# Changing a minibinder against aminopyrimidine aminohydrolase

The target is aminopyrimidine aminohydrolase from Staphylococcus epidermidis.

Target sequence: MTFSKELREASRPIIDDIYNDGFIQDLLAGKLSNQAVRQYLRADASYLKEFTNIYAMLIPKMSSMEDVKFLVEQIEFMLEGEVEAHEVLADFINEPYEEIVKEKVWPPSGDHYIKHMYFNAFARENAAFTIAAMAPCPYVYAVIGKRAMEDPKLNKESVTSKWFQFYSTEMDELVDVFDQLMDRLTKHCSETEKKEIKENFLQSTIHERHFFNMAYINEKWEYGGNNNE

Starting binder sequence: MNVYYRKYKNGAALVILFDRDGRPIAAPVLFYLEDGKRLSARDKAAVERMIEKAEAHGLDPEMLRAIYDQ

This is the structural model for those sequences.
Amino acid sequence: MTFSKELREASRPIIDDIYNDGFIQDLLAGKLSNQAVRQYLRADASYLKEFTNIYAMLIPKMSSMEDVKFLVEQIEFMLEGEVEAHEVLADFINEPYEEIVKEKVWPPSGDHYIKHMYFNAFARENAAFTIAAMAPCPYVYAVIGKRAMEDPKLNKESVTSKWFQFYSTEMDELVDVFDQLMDRLTKHCSETEKKEIKENFLQSTIHERHFFNMAYINEKWEYGGNNNE
Amino acid sequence: MNVYYRKYKNGAALVILFDRDGRPIAAPVLFYLEDGKRLSARDKAAVERMIEKAEAHGLDPEMLRAIYDQ
């Protein structure tokens, strides 16, 4: 079993919990609240901007031009082409996506997740540490999308089915490239380094769970900040 | 050429500096052009640091200076 397969298999119980949590279950049922959708879209727009910058930070860590080309392509995808799934959720609540994301939110769970990635990007010369922290993002969505498309609770003619349908197919190629990068870049890592890289992957899978839940509960900074002021 | 430079429809731009062996040697500059056309003062400072890196590696900074001046 490859290292990347070991990581994916170890994360599946966490993904099972994500699937059964309130955000995904209410979305499947077509009952996710407008506020949860707005919170998710606003936080995710900010998250993806930071994710794009982390791709850029990986570029000088790469030794091959093929890897640099992959990273540039992901940056370009994030900058030019990536809003389709967000627009599906905006349509679900009948609000224009562009108007929703004019308001910015950055809740503690989003902040923690992105700082987990940034720590690795700043602190580790081997790109594998950062790549493992990023890889659960497309993988969790792929698993959730595929599972939702087989779930009898999903009305296949609903607007929300388009969100699940998108992730059921559109992440596969990216997941494969992340797996290949992790396997190649960890080939000469110590067992201690591989243990840390695996923890980065599992922690990011937990961060994915917290990210969905923060939208569901409309999470705010405990002592104010932009909340209610 | 030792500099990758590309502008995108959304107003973003990406600059990467490579050494003579084709390896990336500086933090890339990923920025949004004001009005889709010009660098902010902050992003000019980032390009200036990239110019310094190019000079330290004995590379011609001409393209980076052109980016700085746009």
């Amino acid at each position: 079993m490859t290292f990347s397969k070991e990581l994916r298999e170890a994360s599946r119980p966490i993904i099972d919990d994500i699937y059964n949590d309130g955000f995904i279950q209410d979305l499947l049922a077509g009952k996710l609240s407008n506020q949860a959708v707005r919170q998710y879209l606003r936080a995710d727009a900010s998250y993806l901007k930071e994710f794009t910058n982390i791709y850029a930070m990986l570029i000088p860590k790469m030794s091959s031009m093929e890897d640099v080309k992959f990273l540039v392509e992901q940056i370009e995808f994030m900058l030019e082409g990536e809003v389709e799934a967000h627009e599906v959720l905006a349509d679900f609540i009948n609000e224009p996506y562009e108007e929703i994301v004019k308001e910015k939110v950055w809740p503690p769970s989003g902040d923690h997740y992105i700082k987990h990635m940034y720590f690795n990007a700043f602190a580790r010369e081997n790109a594998a540490f950062t790549i493992a922290a990023m890889a659960p993002c497309p993988y969790v969505y792929a698993v959730i999308g595929k599972r939702a498309m087989e779930d009898p609770k999903l009305n296949k003619e609903s607007v929300t089915s388009k969100w699940f349908q998108f992730y059921s197919t559109e992440m596969d190629e990216l997941v494969d490239v992340f797996d290949q990068l992790m396997d190649r870049l960890t080939k000469h890592c110590s067992e201690t380094e591989k243990k840390e890289i695996k923890e980065n992957f599992l922690q990011s899978t937990i961060h994915e769970r917290h990210f969905f839940n923060m939208a569901y509960i409309n999470e705010k900074w405990e002592y104010g900040g932009n909340n209610n002021e | 050429m030792n500099v990758y430079y590309r502008k995108y429809k959304n107003g973003a731009a990406l600059v990467i500096l490579f050494d003579r062996d084709g390896r990336p040697i500086a933090a890339p500059v990923l920025f949004y052009l004001e009005d889709g056309k010009r660098l902010s003062a902050r992003d000019k400072a980032a390009v200036e640091r990239m110019i310094e890196k190019a000079e330290a590696h004995g590379l011609d900074p001409e393209m980076l200076r052109a980016i700085y001046d746009q």

Every structure and binding outcome here comes from computation rather than experiment.

## K9P+Y32R+E48R

In the starting binder, loop residue Y32 rests against target K49, while K9 (loop) and E48 (helix 1) have no steady target partner. Predicted affinity after these changes stands below that of the start, which remains the working design.

The variant cannot be placed reliably on the target. R32 may repel target K49, but no change is tested alone.

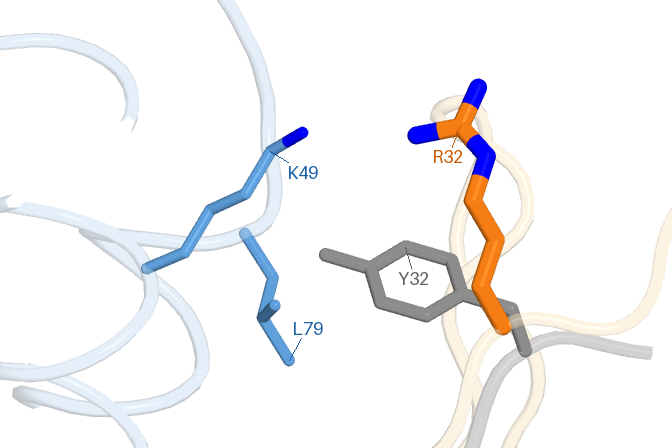
Y32R with target K49 and L79, showing the old side chain in gray, the new one in orange and target residues in blue. Only one of the repeated predictions is pictured each time, with dashes for its possible hydrogen bonds; the text follows the consensus of the predictions, so the two can differ.

## P24L

Binder P24, in a loop, lies against a nonpolar patch formed by target I59, P60 and V68. Set against the working design, the P24L variant is predicted to be a roughly equivalent binder.

Its pose is uncertain, so contacts cannot explain the tie. Proline stays.

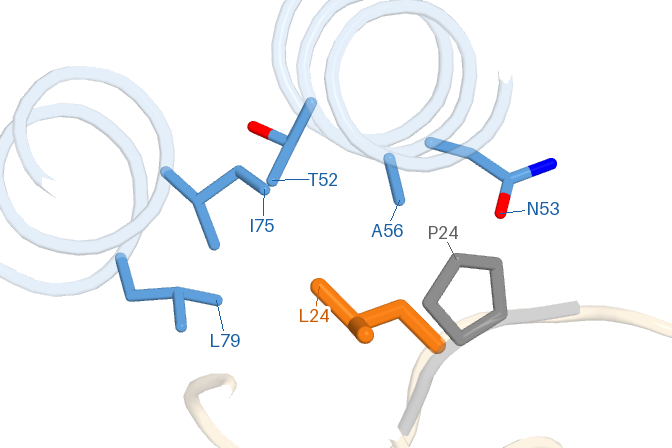
P24L, with the old binder overlaid on the new pose, near target T52, N53, A56, I75 and L79.

## A12Y+L14Y+P24W

On binder strand 2, A12 touches target L79 and L14 touches target V72 and I75; binder P24 covers the I59 patch. With all three changes present, the binder's hold is expected to loosen.

No dependable pose emerges, and the variant is dropped. Three aromatic rings may crowd this face, though none can be blamed individually.

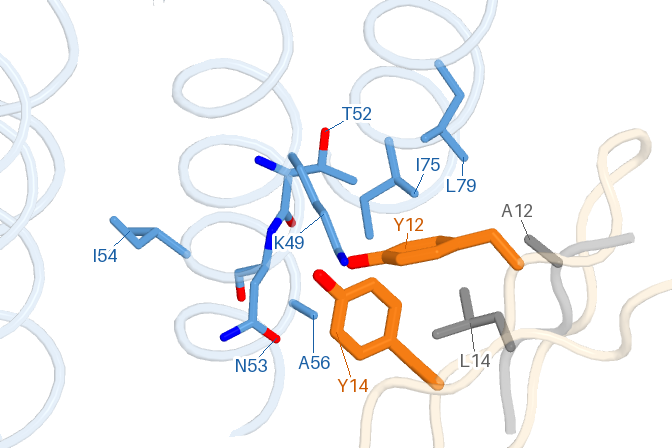
L14Y and A12Y with target residues including T52, N53, I75 and L79.

## R6N+A12V+I16W

Binder R6, on strand 1, forms a salt bridge with target E76. On strand 2, A12 and I16 meet target L79 and I59, respectively. On this prediction, the changes would make binding weaker.

The new contacts are uncertain. Losing the charge pair or enlarging either nonpolar side chain could be responsible, and the starting design stays.

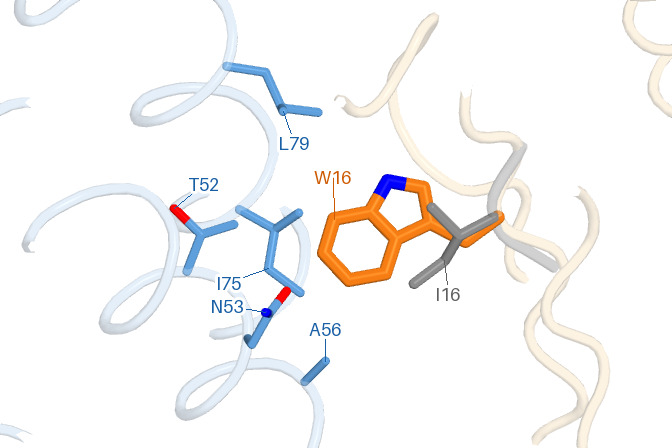
I16W, with the old binder overlaid on the new pose, near target T52, N53, A56, I75 and L79.

## P24V

Valine replaces the loop proline facing target I59, P60 and V68. Applied to this binder, P24V yields slightly tighter predicted binding and enters the working design.

V24 touches the same patch, but the pose shifts. Binder A27 gains target I59, and binder F31 gains target K49 and L79. Binder Y4 loses its hydrogen bond to target E76, and binder P28 leaves target A56 and I59. The small benefit may come from this resettling.

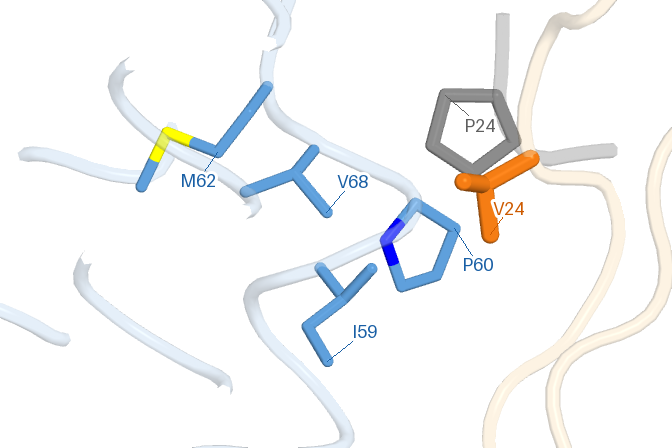
P24V with target I59, P60, M62 and V68.

## R42N

In the working design, R42 on helix 1 forms a salt bridge with target E50. The R42N variant is predicted to bind the target better, and it is carried forward.

N42 has no steady target contact, and the pose moves again. Binder Y4, I16 and F18 gain packing against target V72, I59 and M65, respectively. Hydrogen bonds from binder Y8 to target E76 and binder N10 to the target L79 backbone disappear, as does binder F31's contact with target K49. Perhaps the salt bridge favors an orientation that packs less well.

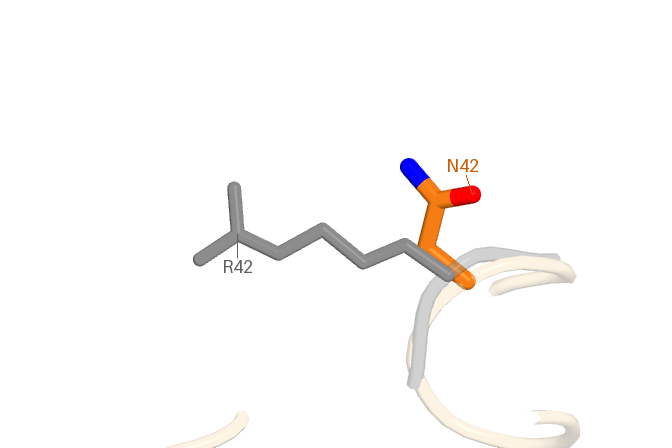
R42N, with the old binder overlaid on the new pose and no target residue close enough to draw.

## V24M

Binder V24 now contacts target I59 and P60 from its loop. Computed affinity after V24M falls below that of the working design, so valine stays.

The variant has no well-defined pose. Long, flexible methionine may suit this patch poorly, although leucine's earlier tie with proline argues against a simple size rule.

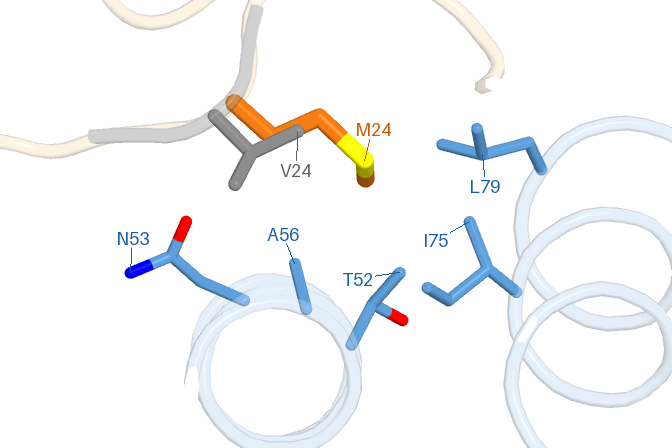
V24M, with the old binder overlaid on the new pose, near target T52, N53, A56, I75 and L79.

## A12M

Binder A12 presents its methyl group from strand 2 to target L79. Set against the working design, the A12M variant is a far weaker binder in the model and is discarded.

Its placement is unreliable, but a likely explanation is limited room beside target L79. That also fits the earlier losses involving tyrosine and valine here.

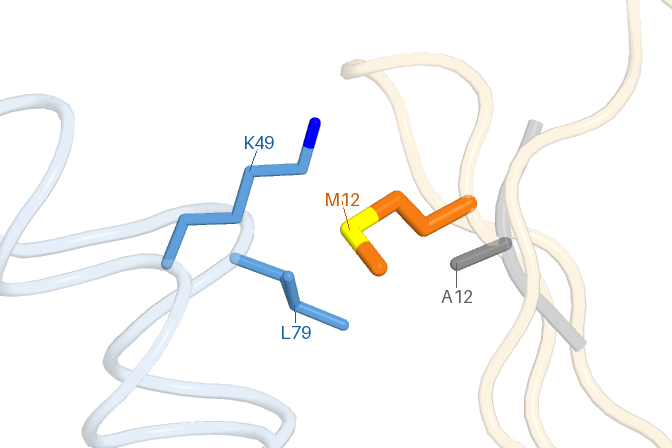
A12M with target K49 and L79.

## R6M+N10F+I16D

Binder R6 now forms salt bridges with target E76 and E80, loop residue N10 touches target L79, and I16 meets target I59. With these changes, the modelled hold loosens greatly, and none is kept.

No trustworthy pose results. Removing a positive charge near glutamates and putting aspartate against a nonpolar surface are both plausible costs, inseparable here from the effect of N10F.

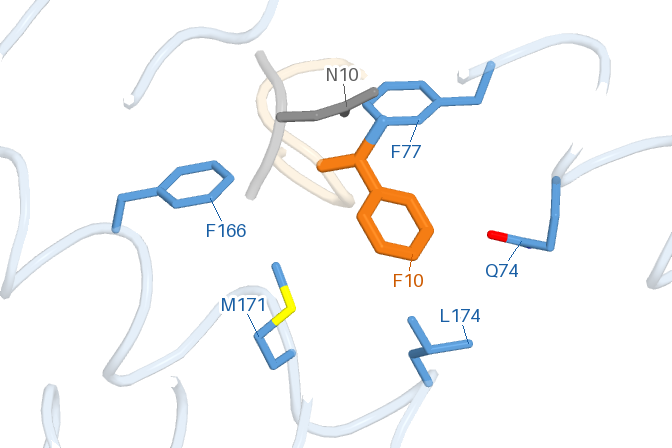
N10F, with the old binder overlaid on the new pose, near target Q74, F77, F166, M171 and L174.

## A13S+V24P+F31Y

Binder A13 (strand 2) and F31 (loop) currently lack steady target contacts, while V24 touches target I59 and P60. On this prediction, the changes would make binding stronger, and all three join the working design.

Y31 lies against target K49 and hydrogen-bonds to target N53. The restored P24 reaches target V68 as well as I59 and P60, while S13 has no steady partner. Binder Y4 and Y32 lose target V72 and K49, respectively. Tyrosine's added hydroxyl is a plausible contributor, but the gain belongs to the combination.

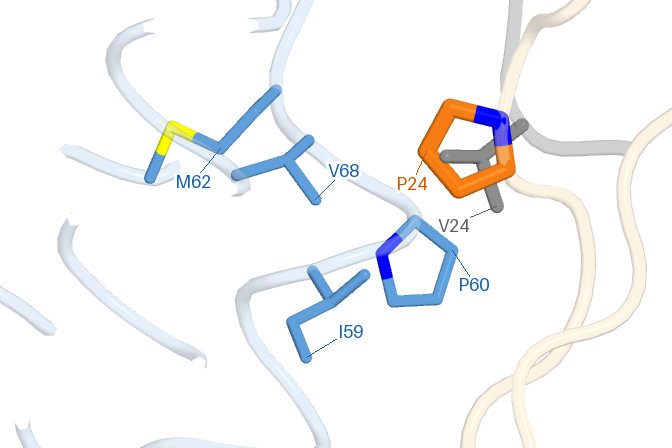
V24P with target I59, P60, M62 and V68.

## Y8N

Binder Y8, on strand 1, lies across target E76, L79 and E80. The Y8N variant is expected to bind about equally well, and tyrosine stays.

N8 retains only target L79. Among other shifts, binder Y4 hydrogen-bonds to target E76 and binder N10 to the target E80 backbone, while binder K9 loses its bond to E80. The new bonds may offset the missing ring.

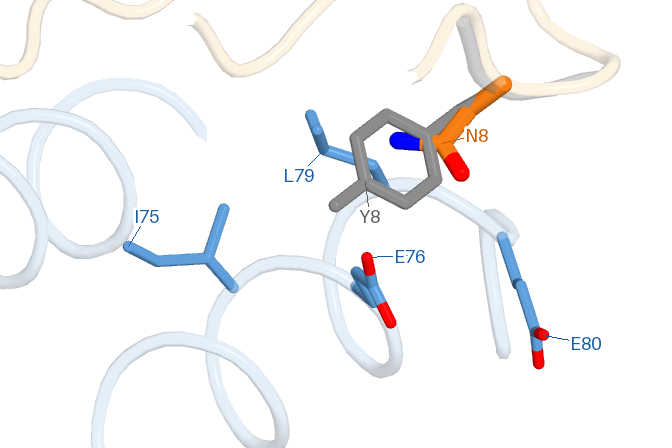
Y8N with target I75, E76, L79 and E80.

## K9Y

Binder K9, in a loop, hydrogen-bonds through its backbone to target E80. K9Y yields a binder computed to be about equivalent to the working design, and it is not adopted.

Y9 makes no lasting target contact. Binder Y4 and Y8 gain hydrogen bonds to target E76, while binder N10, L14 and F18 lose some packing. These shifts may roughly cancel.

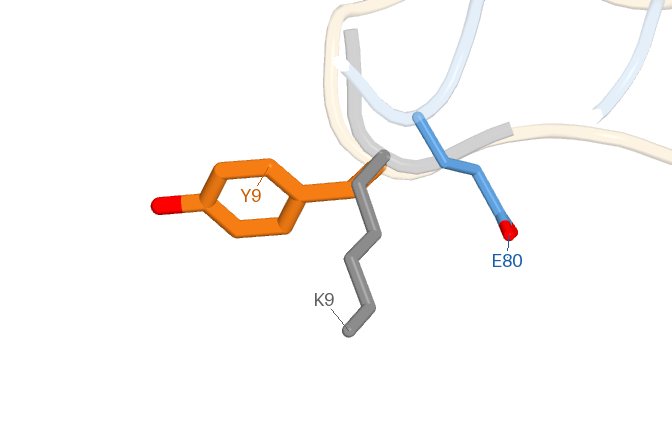
K9Y with target E80.

## P28A

Binder P28, on strand 3, has no steady target contact at this stage. Predicted affinity after P28A stands far above that of the working design, so the change is kept.

A28 only grazes target N53 and A56, but its neighbors gain packing: A27 against target A56 and V29 against target T52. Binder Y8 regains its hydrogen bond to target E76, while binder K9, L14 and F18 lose target E80, I59 and M65, respectively. Proline restricts the backbone and lacks an amide hydrogen, so removing it may let the strand settle against the target helix.

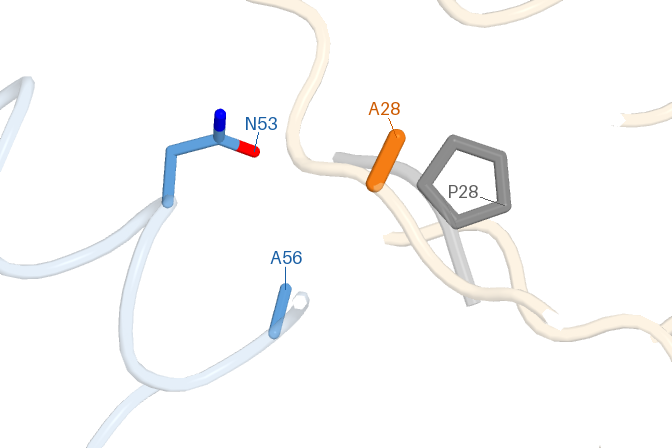
P28A with target N53 and A56.

## N10S+V29P+A41R

Binder loop residue N10 touches target L79, and their backbones share a hydrogen bond. V29, on strand 3, contacts target T52, N53 and L79, with a backbone hydrogen bond to N53. A41, on helix 1, has no steady partner. The variant is predicted to bind worse and is set aside.

S10 keeps the backbone bond, and R41 finds no partner. P29 preserves the packing but loses the bond to target N53, possibly because proline cannot donate one. Binder A12 loses target L79, and binder I16 and A27 lose target I59, despite gains at target E76 and M65. V29P is a reasonable suspect, but it is not isolated.

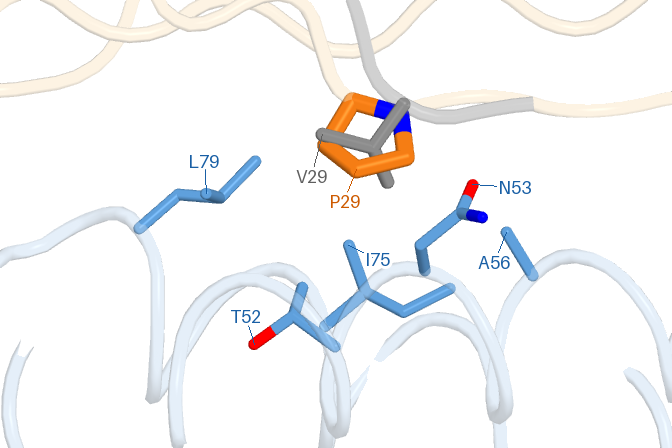
V29P with target T52, N53, A56, I75 and L79.

## A13S+P28A+F31Y+R42N

The best design overall carries these four changes, with proline restored at position 24. Its interface is confidently modelled, and its predicted binding is far stronger than that of the start.

Final sequence: MNVYYRKYKNGASLVILFDRDGRPIAAAVLYYLEDGKRLSANDKAAVERMIEKAEAHGLDPEMLRAIYDQ

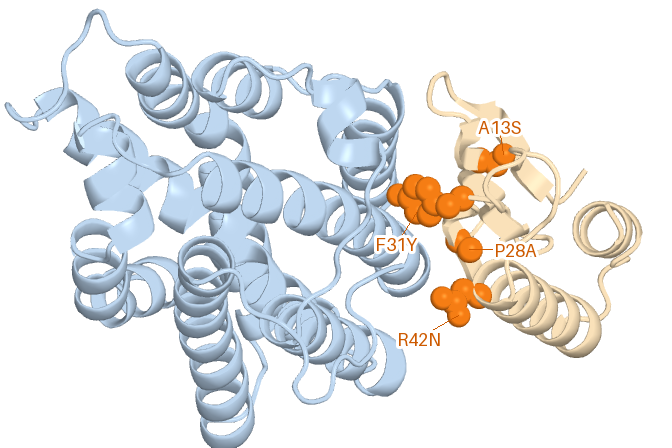
The whole final complex, with the target pale blue, the binder pale orange and side chains that differ from the start as orange spheres.

## What this target wants from a binder

The predictions favor a largely nonpolar strand face against the target's helices. Binder A12 meets target L79, L14 meets I75, I16 and A27 meet I59, and V29 meets T52, N53 and L79. Position 12 appears to need a small side chain, and compact proline or valine suits position 24, beside target I59 and V68.

Around that core, the favored design pairs positive R6 and the Y8 hydroxyl with target E76. Binder Y31 rests against target K49 and bonds to its backbone, the binder backbone at N10 and V29 bonds to target L79 and N53, and binder R49 touches target F122. Most of these residues are not tested singly, and Y8 appears replaceable by asparagine.

The predictions also favor alanine over proline at binder position 28 and asparagine over arginine at 42, although neither makes much direct contact. They argue against methionine at 12 or 24. More tentatively, since the evidence comes from combined changes, they disfavor large aromatics on strand 2, a negative charge at 16, proline at 29 and losing the charge at 6.